Interface mutations in a minibinder against a Peribacillus recombinase family protein

Target, a recombinase family protein from Peribacillus: MLIGYARVSTTGQDLETQWEILEKEGGEKLFVEKVTRTSTKQRAQLYEAIEFAREGDTLVVTEIDRLARSIMDLNKIVHELAEKGVNERFVREDMKFDGSNEENSLQTLLFNI

Starting minibinder: SRFAGLSLDFQRFVLKALEIYREGVREAAKNDPEKIAEYGGISPAEMDRIYRRHARELERLIREKEAAQ

This is the structural model for those sequences.
């Protein structure tokens, strides 16, 4: 299953753009995080998406920066997805990442930071 | 190297993330210092050091795997 995650700081137009991109990629379920300048660490909808996802599912995001904005957060999220066997796709970067445990090595990066 | 056991796709992913965060921290510090918190409070100098520490090795490993294909 392709599961979309969108993270927006505005009420409509940015969301509609991300929605269209994620639907064109084949997104069947969309989780939307609406954040403000005072709630930039809000992640409740991301964790709902991870909880919903099953092995073999793919989490689709428009770009890496919508999933995480720190190497530590990126590592935690990618690790959680990998533990569930959930794949990742980043549309703008044209990247996809297999959720196999053999490739969840972002912990190596954080180990020495 | 700690990155040598990663797949080519994953090496590219880590390098791309480092590039994005380096630029993001630089832009935040320059244009909107409050956005530094979105990047974990890391200064541009700290992020640049992390980037330089790892990017050269990742670039070398990527070139080696690309040449083998």

All structures and effects described here were predicted, and none was measured.

1. The first design, p.Phe10Asp/p.Val14Leu/p.Tyr21Phe, was predicted to be beneficial and became the current lead. All three mutations lay in binder helix 1, and the pose shifted. Asp10 gave up the phenylalanine's contacts with target Phe97 and Leu106 and joined Leu14 against target Leu109. Phe21 lost the tyrosine's hydrogen bond to the target Ala68 backbone but kept its packing on Arg69, Ser70, Ile71 and Leu74 and added Ile64. A nonpolar ring may suit this partly hydrophobic site, although no mutation was tested alone.

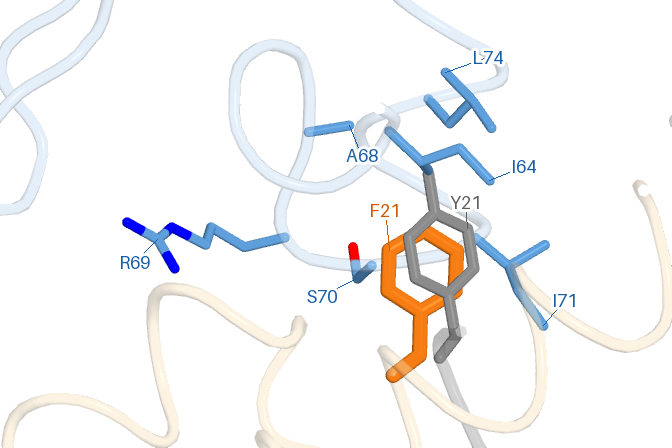
Binder p.Tyr21Phe, with the old side chain in gray, the new in orange, and target Ile64, Ala68 to Ile71 and Leu74 in blue. Only one of the repeated predictions is pictured each time, with dashes for its possible hydrogen bonds; the discussion ignores those that don't recur across predictions.

2. Adding p.Gly5Arg/p.Glu19Gln/p.Ile20Val was also predicted to be beneficial, and the mutations were retained. Binder positions 5 and 19 had no stable target contact before or after. In helix 1, the smaller Val20 kept target Asp65 but lost Ile64, while binder Lys16 left target Glu93. These losses did not explain the improvement.

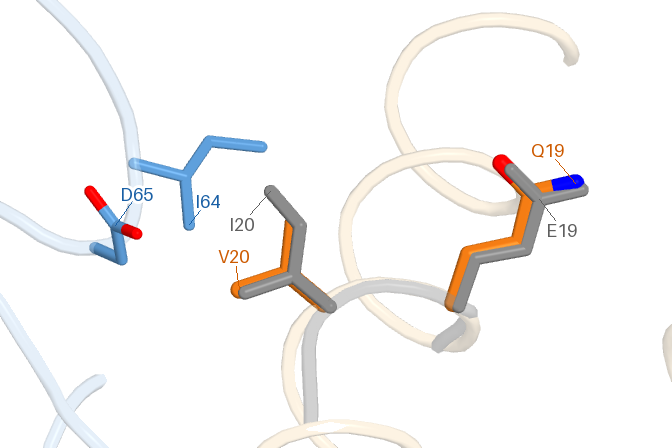
Binder p.Ile20Val/p.Glu19Gln with target Ile64 and Asp65.

3. The design p.Glu23Lys/p.Gly24Lys/p.Ile50Val/p.Ala55Glu, predicted to be beneficial, replaced the current lead. Lys24 in binder helix 1 newly grazed target Asp65 and Arg69, whereas positions 23 and 55 stayed off the target. In helix 3, Val50 lost a marginal contact with target Ile71, which binder Tyr51 now packed against. Replacing glycine may have stabilized helix 1, but the contacts offered no clear cause.

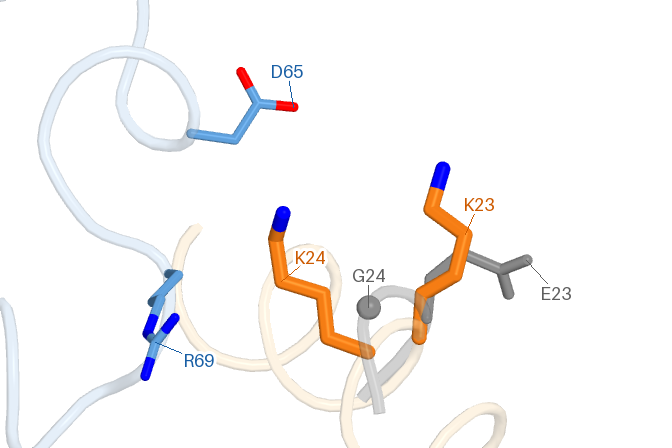
Binder p.Gly24Lys/p.Glu23Lys with target Asp65 and Arg69.

4. The effect of p.Ala28Ser/p.Ala29Ser/p.Ala45Glu was predicted to be neutral, so the current lead stood. Neither the two binder loop positions nor position 45 in helix 3 engaged the target in either form. Binder Glu34 gained a salt bridge to target Lys41, and binder Glu38 packed on target Arg69 and Ser70, without evident advantage.

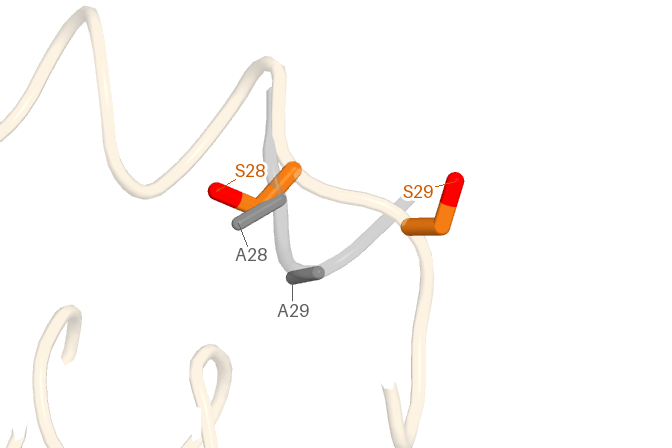
Binder p.Ala28Ser/p.Ala29Ser, with no target residue near enough to be drawn.

5. The combination p.Arg5Pro/p.Asp10Asn/p.Glu38Gln was likewise predicted to be neutral and was not kept. Pro5, in the binder's N-terminal loop, removed a hydrogen bond that Arg5 made to target Asn112 in the current lead. Asn10 still met target Leu109, and Gln38 in helix 2 still brushed target Met72. Neither acidic charge appeared essential in this background.

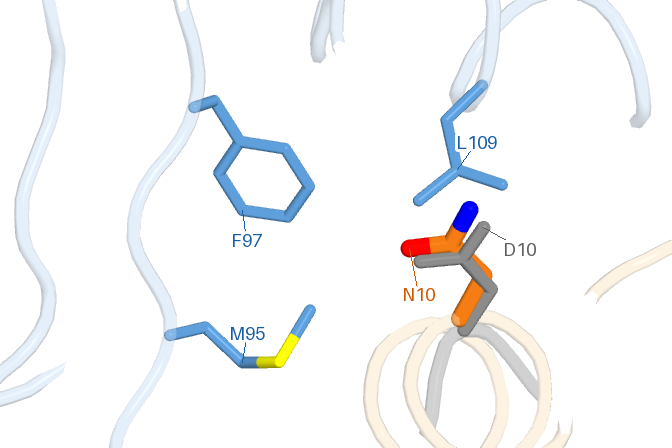
Binder p.Asp10Asn with target Met95, Phe97 and Leu109.

6. For p.Phe13Tyr/p.Phe21Val/p.Glu38Asp/p.Tyr51Met, the prediction was strongly deleterious, and no reliable complex was obtained. In the current lead, Phe13 of binder helix 1 sat among target Ile64, Phe90, Glu93, Met95, Phe97 and Leu106. Phe21 covered target Ile64 and Ala68 to Ile71, Tyr51 also met Ile71, and Glu38 was peripheral. Adding a hydroxyl to one ring and removing two others plausibly disrupted the hydrophobic packing.

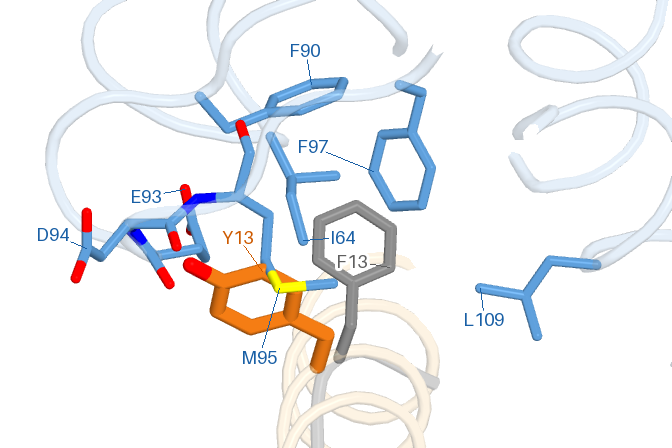
Binder p.Phe13Tyr, superposed on the earlier pose, with target residues including Ile64, Phe90, Met95 and Phe97.

7. The mutations p.Leu18Ile/p.Tyr51Trp/p.His54Phe were predicted to be highly deleterious. Binder Leu18 in helix 1 had packed on target Ile113, which His54 in helix 3 touched lightly, and Tyr51 had rested on target Ile71. The variant could not be placed with confidence. Because all three replacements were hydrophobic, altered branching or bulk may have spoiled the fit.

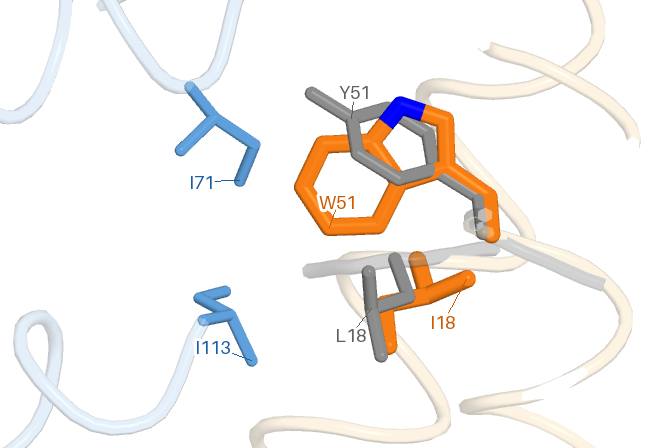
Binder p.Tyr51Trp/p.Leu18Ile, superposed on the earlier pose, with target Ile71 and Ile113.

8. Introducing p.Phe13Tyr/p.Phe21Tyr/p.Tyr51Asn was predicted to be markedly deleterious. In a shifted pose, binder Tyr13 exchanged target Ile64 and Glu93 for Leu74 and Lys96, and Asn51 lost target Ile71. Binder Tyr21 restored the hydrogen bond to the target Ala68 backbone, but this did not rescue the design. The cost may have come from placing a hydroxyl in the largely nonpolar pocket around position 13, or from losing the ring at 51.

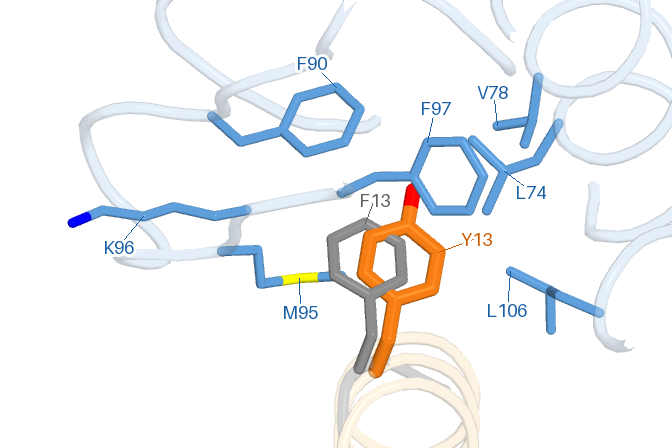
Binder p.Phe13Tyr, with the old binder superposed on the new pose, and target residues including Leu74, Phe90, Met95 and Phe97.

9. A strongly deleterious effect was predicted for p.Phe13His/p.Leu14Val/p.His54Arg, which gave no dependable pose. Histidine put a smaller, more polar ring at binder position 13. Valine shortened a side chain that had spanned target Leu109 and Ile113, and arginine brought charge to a position bordering Ile113. Each could have impaired nonpolar packing.

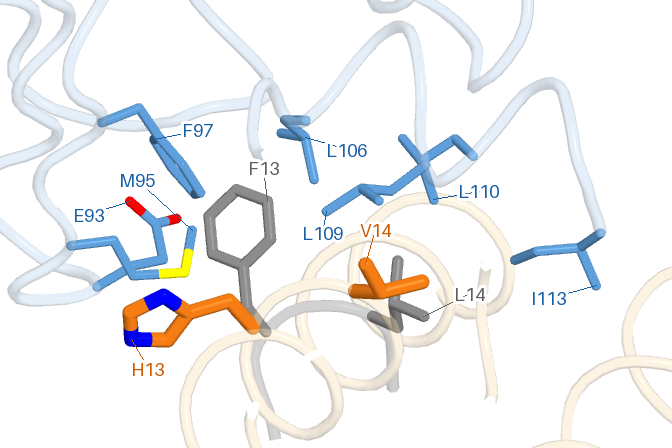
Binder p.Phe13His/p.Leu14Val with target residues including Met95, Phe97, Leu109 and Ile113.

10. The design p.Ala29Ser/p.Met47Leu/p.Glu59Lys was predicted to be beneficial and became the current lead. Leu47 in binder helix 3 made a slight new contact with target Met72, while positions 29 and 59 remained clear of the target. Binder Glu34 gained a salt bridge to target Lys41, and binder Glu38 packed on target Arg69 and Ser70. Those helix 2 contacts had also appeared in the neutral design 4, which shared Ser29, so they did not by themselves explain the gain.

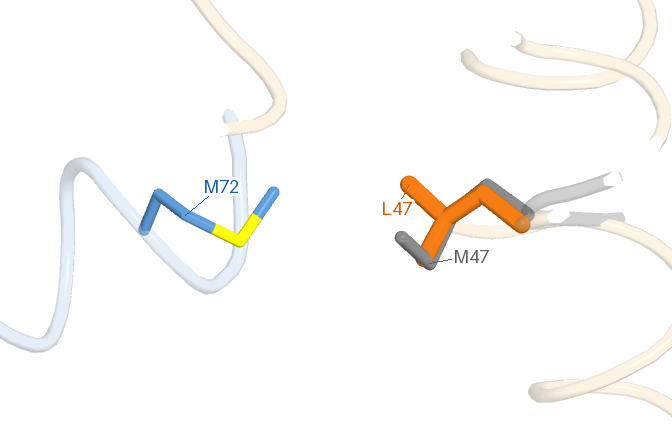
Binder p.Met47Leu with target Met72.

11. With p.Phe3Tyr/p.Leu6Thr/p.Ala17Glu, the predicted effect was severely deleterious, and the binder's placement was uncertain. In its N-terminal loop, Phe3 had covered target Asn112 and Ile113, and Leu6 had covered Leu109 and Asn112. Binder Ala17 in helix 1 had just reached target Ile64 and Ile71. A more polar loop, or a carboxylate forced between two isoleucines, could account for the result.

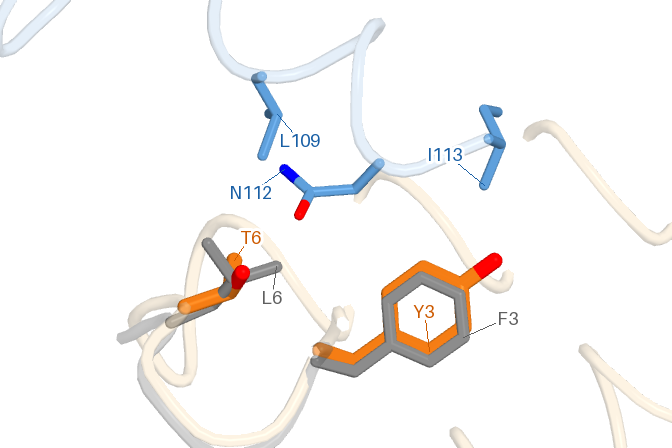
Binder p.Phe3Tyr/p.Leu6Thr, superposed on the earlier pose, with target Leu109, Asn112 and Ile113.

12. The helix 1 mutations p.Phe13Gln/p.Leu14Glu/p.Ala17Val were predicted to be strongly deleterious. The pose moved, and binder Gln13 retained only target Met95 and Phe97 from its pocket. Glu14 kept target Leu109 but traded Ile113 for Thr108, and Val17 lay on target Met95, away from Ile64 and Ile71. Binder Arg2 and Phe3 lost target Asn112. Polar side chains at 13 and 14 probably matched this hydrophobic surface poorly.

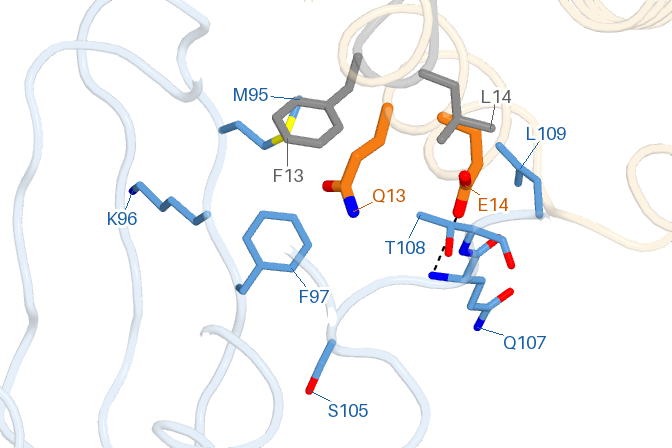
Binder p.Phe13Gln/p.Leu14Glu with target residues including Met95, Phe97, Thr108 and Leu109.

13. The design p.Phe21Trp/p.Lys24Glu/p.Glu38Trp/p.Tyr39Ile was predicted to be highly deleterious and yielded no credible complex. Tryptophan may have been too large for the site that binder Phe21 occupied, and Glu24 introduced negative charge near target Asp65. In helix 2, the mutations removed the glutamate that formed a salt bridge with target Arg69 and the tyrosine that packed on target Met72. These contributions could not be separated.

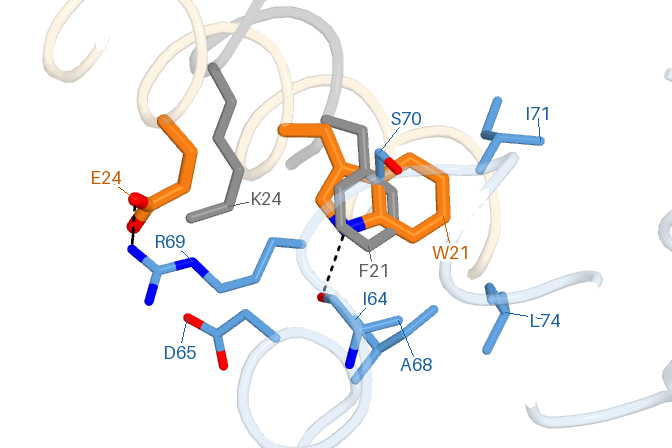
Binder p.Phe21Trp/p.Lys24Glu with target Ile64, Asp65, Ala68 to Ile71 and Leu74.

14. Combining p.Leu14Asn/p.Glu38Met/p.Ala45Glu/p.Asp48Arg was predicted to be markedly deleterious, leaving the pose unresolved. Binder positions 45 and 48 in helix 3 had made no stable target contact. Likelier causes were the polar Asn14, where leucine had covered target Leu109 and Ile113, and Met38, which could not form a salt bridge with target Arg69.

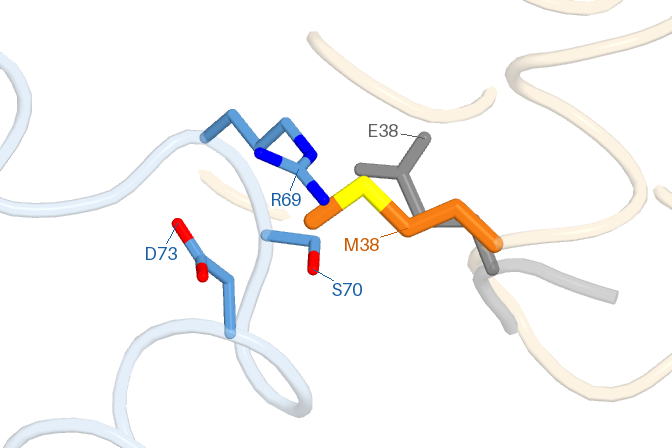
Binder p.Glu38Met, superposed on the earlier pose, with target Arg69, Ser70 and Asp73.

15. For p.Arg5Glu/p.Leu6Asn/p.Glu38Lys, a strongly deleterious effect was predicted, again without a trustworthy pose. Binder Arg5 had only skimmed target Asn112, but Leu6 had packed on both Leu109 and Asn112. Losing that leucine may have loosened the loop. Lys38 might also have repelled target Arg69, a penalty that the uncharged Gln38 of design 5 would have avoided.

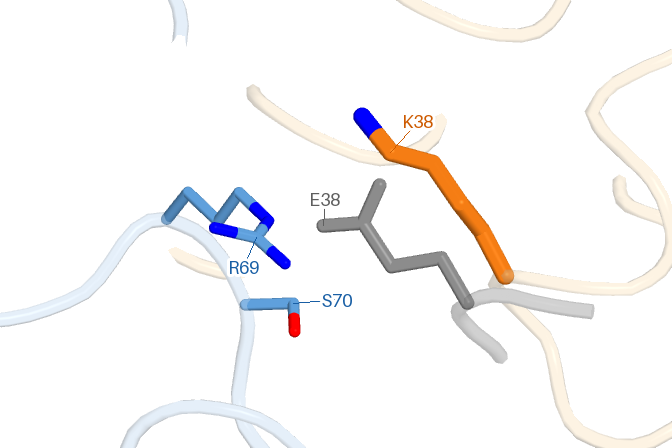
Binder p.Glu38Lys, superposed on the earlier pose, with target Arg69 and Ser70.

16. The design p.Asp10Phe/p.Leu14Val/p.His54Asn was predicted to be severely deleterious. Binder Phe10 contacted target Phe97 and Glu103 instead of Leu109. Val14 lost target Leu109 and Ile113, Asn54 lost Ile113, and binder Arg2 and Phe3 left target Asn112. Restoring the starting residues at 10 and 14 while removing the histidine appeared to weaken the hold on the target's C-terminal end.

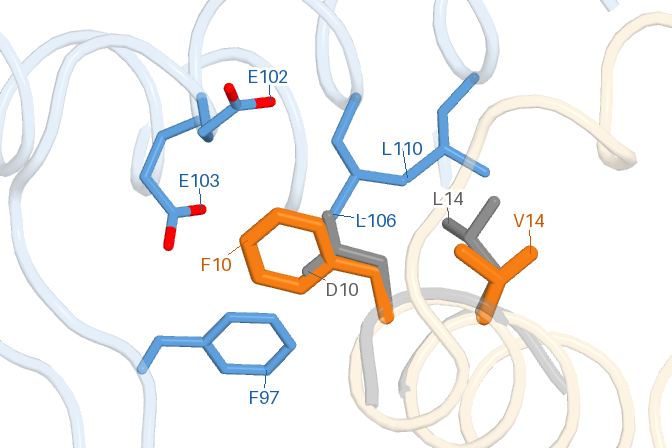
Binder p.Asp10Phe/p.Leu14Val, with the old binder superposed on the new pose, and target residues including Phe97, Glu103 and Leu106.

Design 10, which carried the mutations of designs 1, 2, 3 and 10, was the best overall. It was predicted to be far better than the starting binder and had a confidently modelled interface.

Final minibinder: SRFARLSLDDQRFLLKALQVFRKKVREASKNDPEKIAEYGGISPAELDRVYRRHERELKRLIREKEAAQ

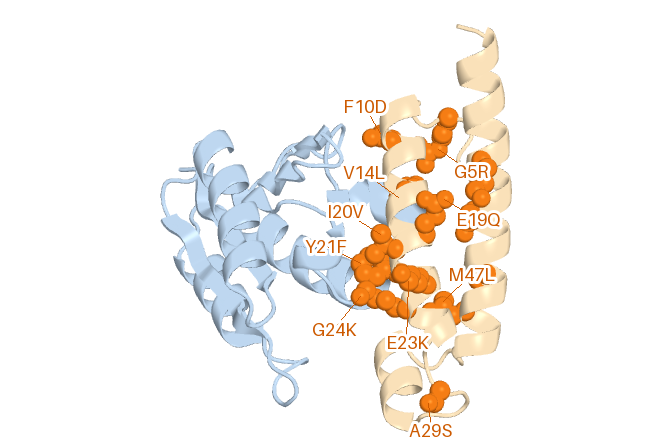
The final complex, with the target in pale blue, the binder in pale orange, and side chains that differ from the start as orange spheres.

The predictions favored a mainly hydrophobic interface built on binder helix 1, although mutations were always grouped and individual preferences remained inferences. Phenylalanine was preferred at binder position 13, in the pocket of target Ile64, Phe90, Met95, Phe97 and Leu106, and at 21, against target Ile64 and Ala68 to Ile71. Binder Phe3, Leu6, Leu14, Leu18 and His54 together covered target Leu109, Asn112 and Ile113, with binder Arg2 hydrogen bonding to the Asn112 backbone. Binder Tyr39 and Tyr51 supplied aromatic packing on target Met72 and Ile71. At the edge, binder Glu34 and Glu38 complemented target Lys41 and Arg69, though these salt bridges were not shown to be necessary, and position 10 accepted aspartate or asparagine.

The predictions disfavored designs with more polar side chains at binder positions 6, 13 or 14, valine in place of Leu14, anything larger than alanine at 17, replacement of Phe21 or Tyr51, or positive charge at 38.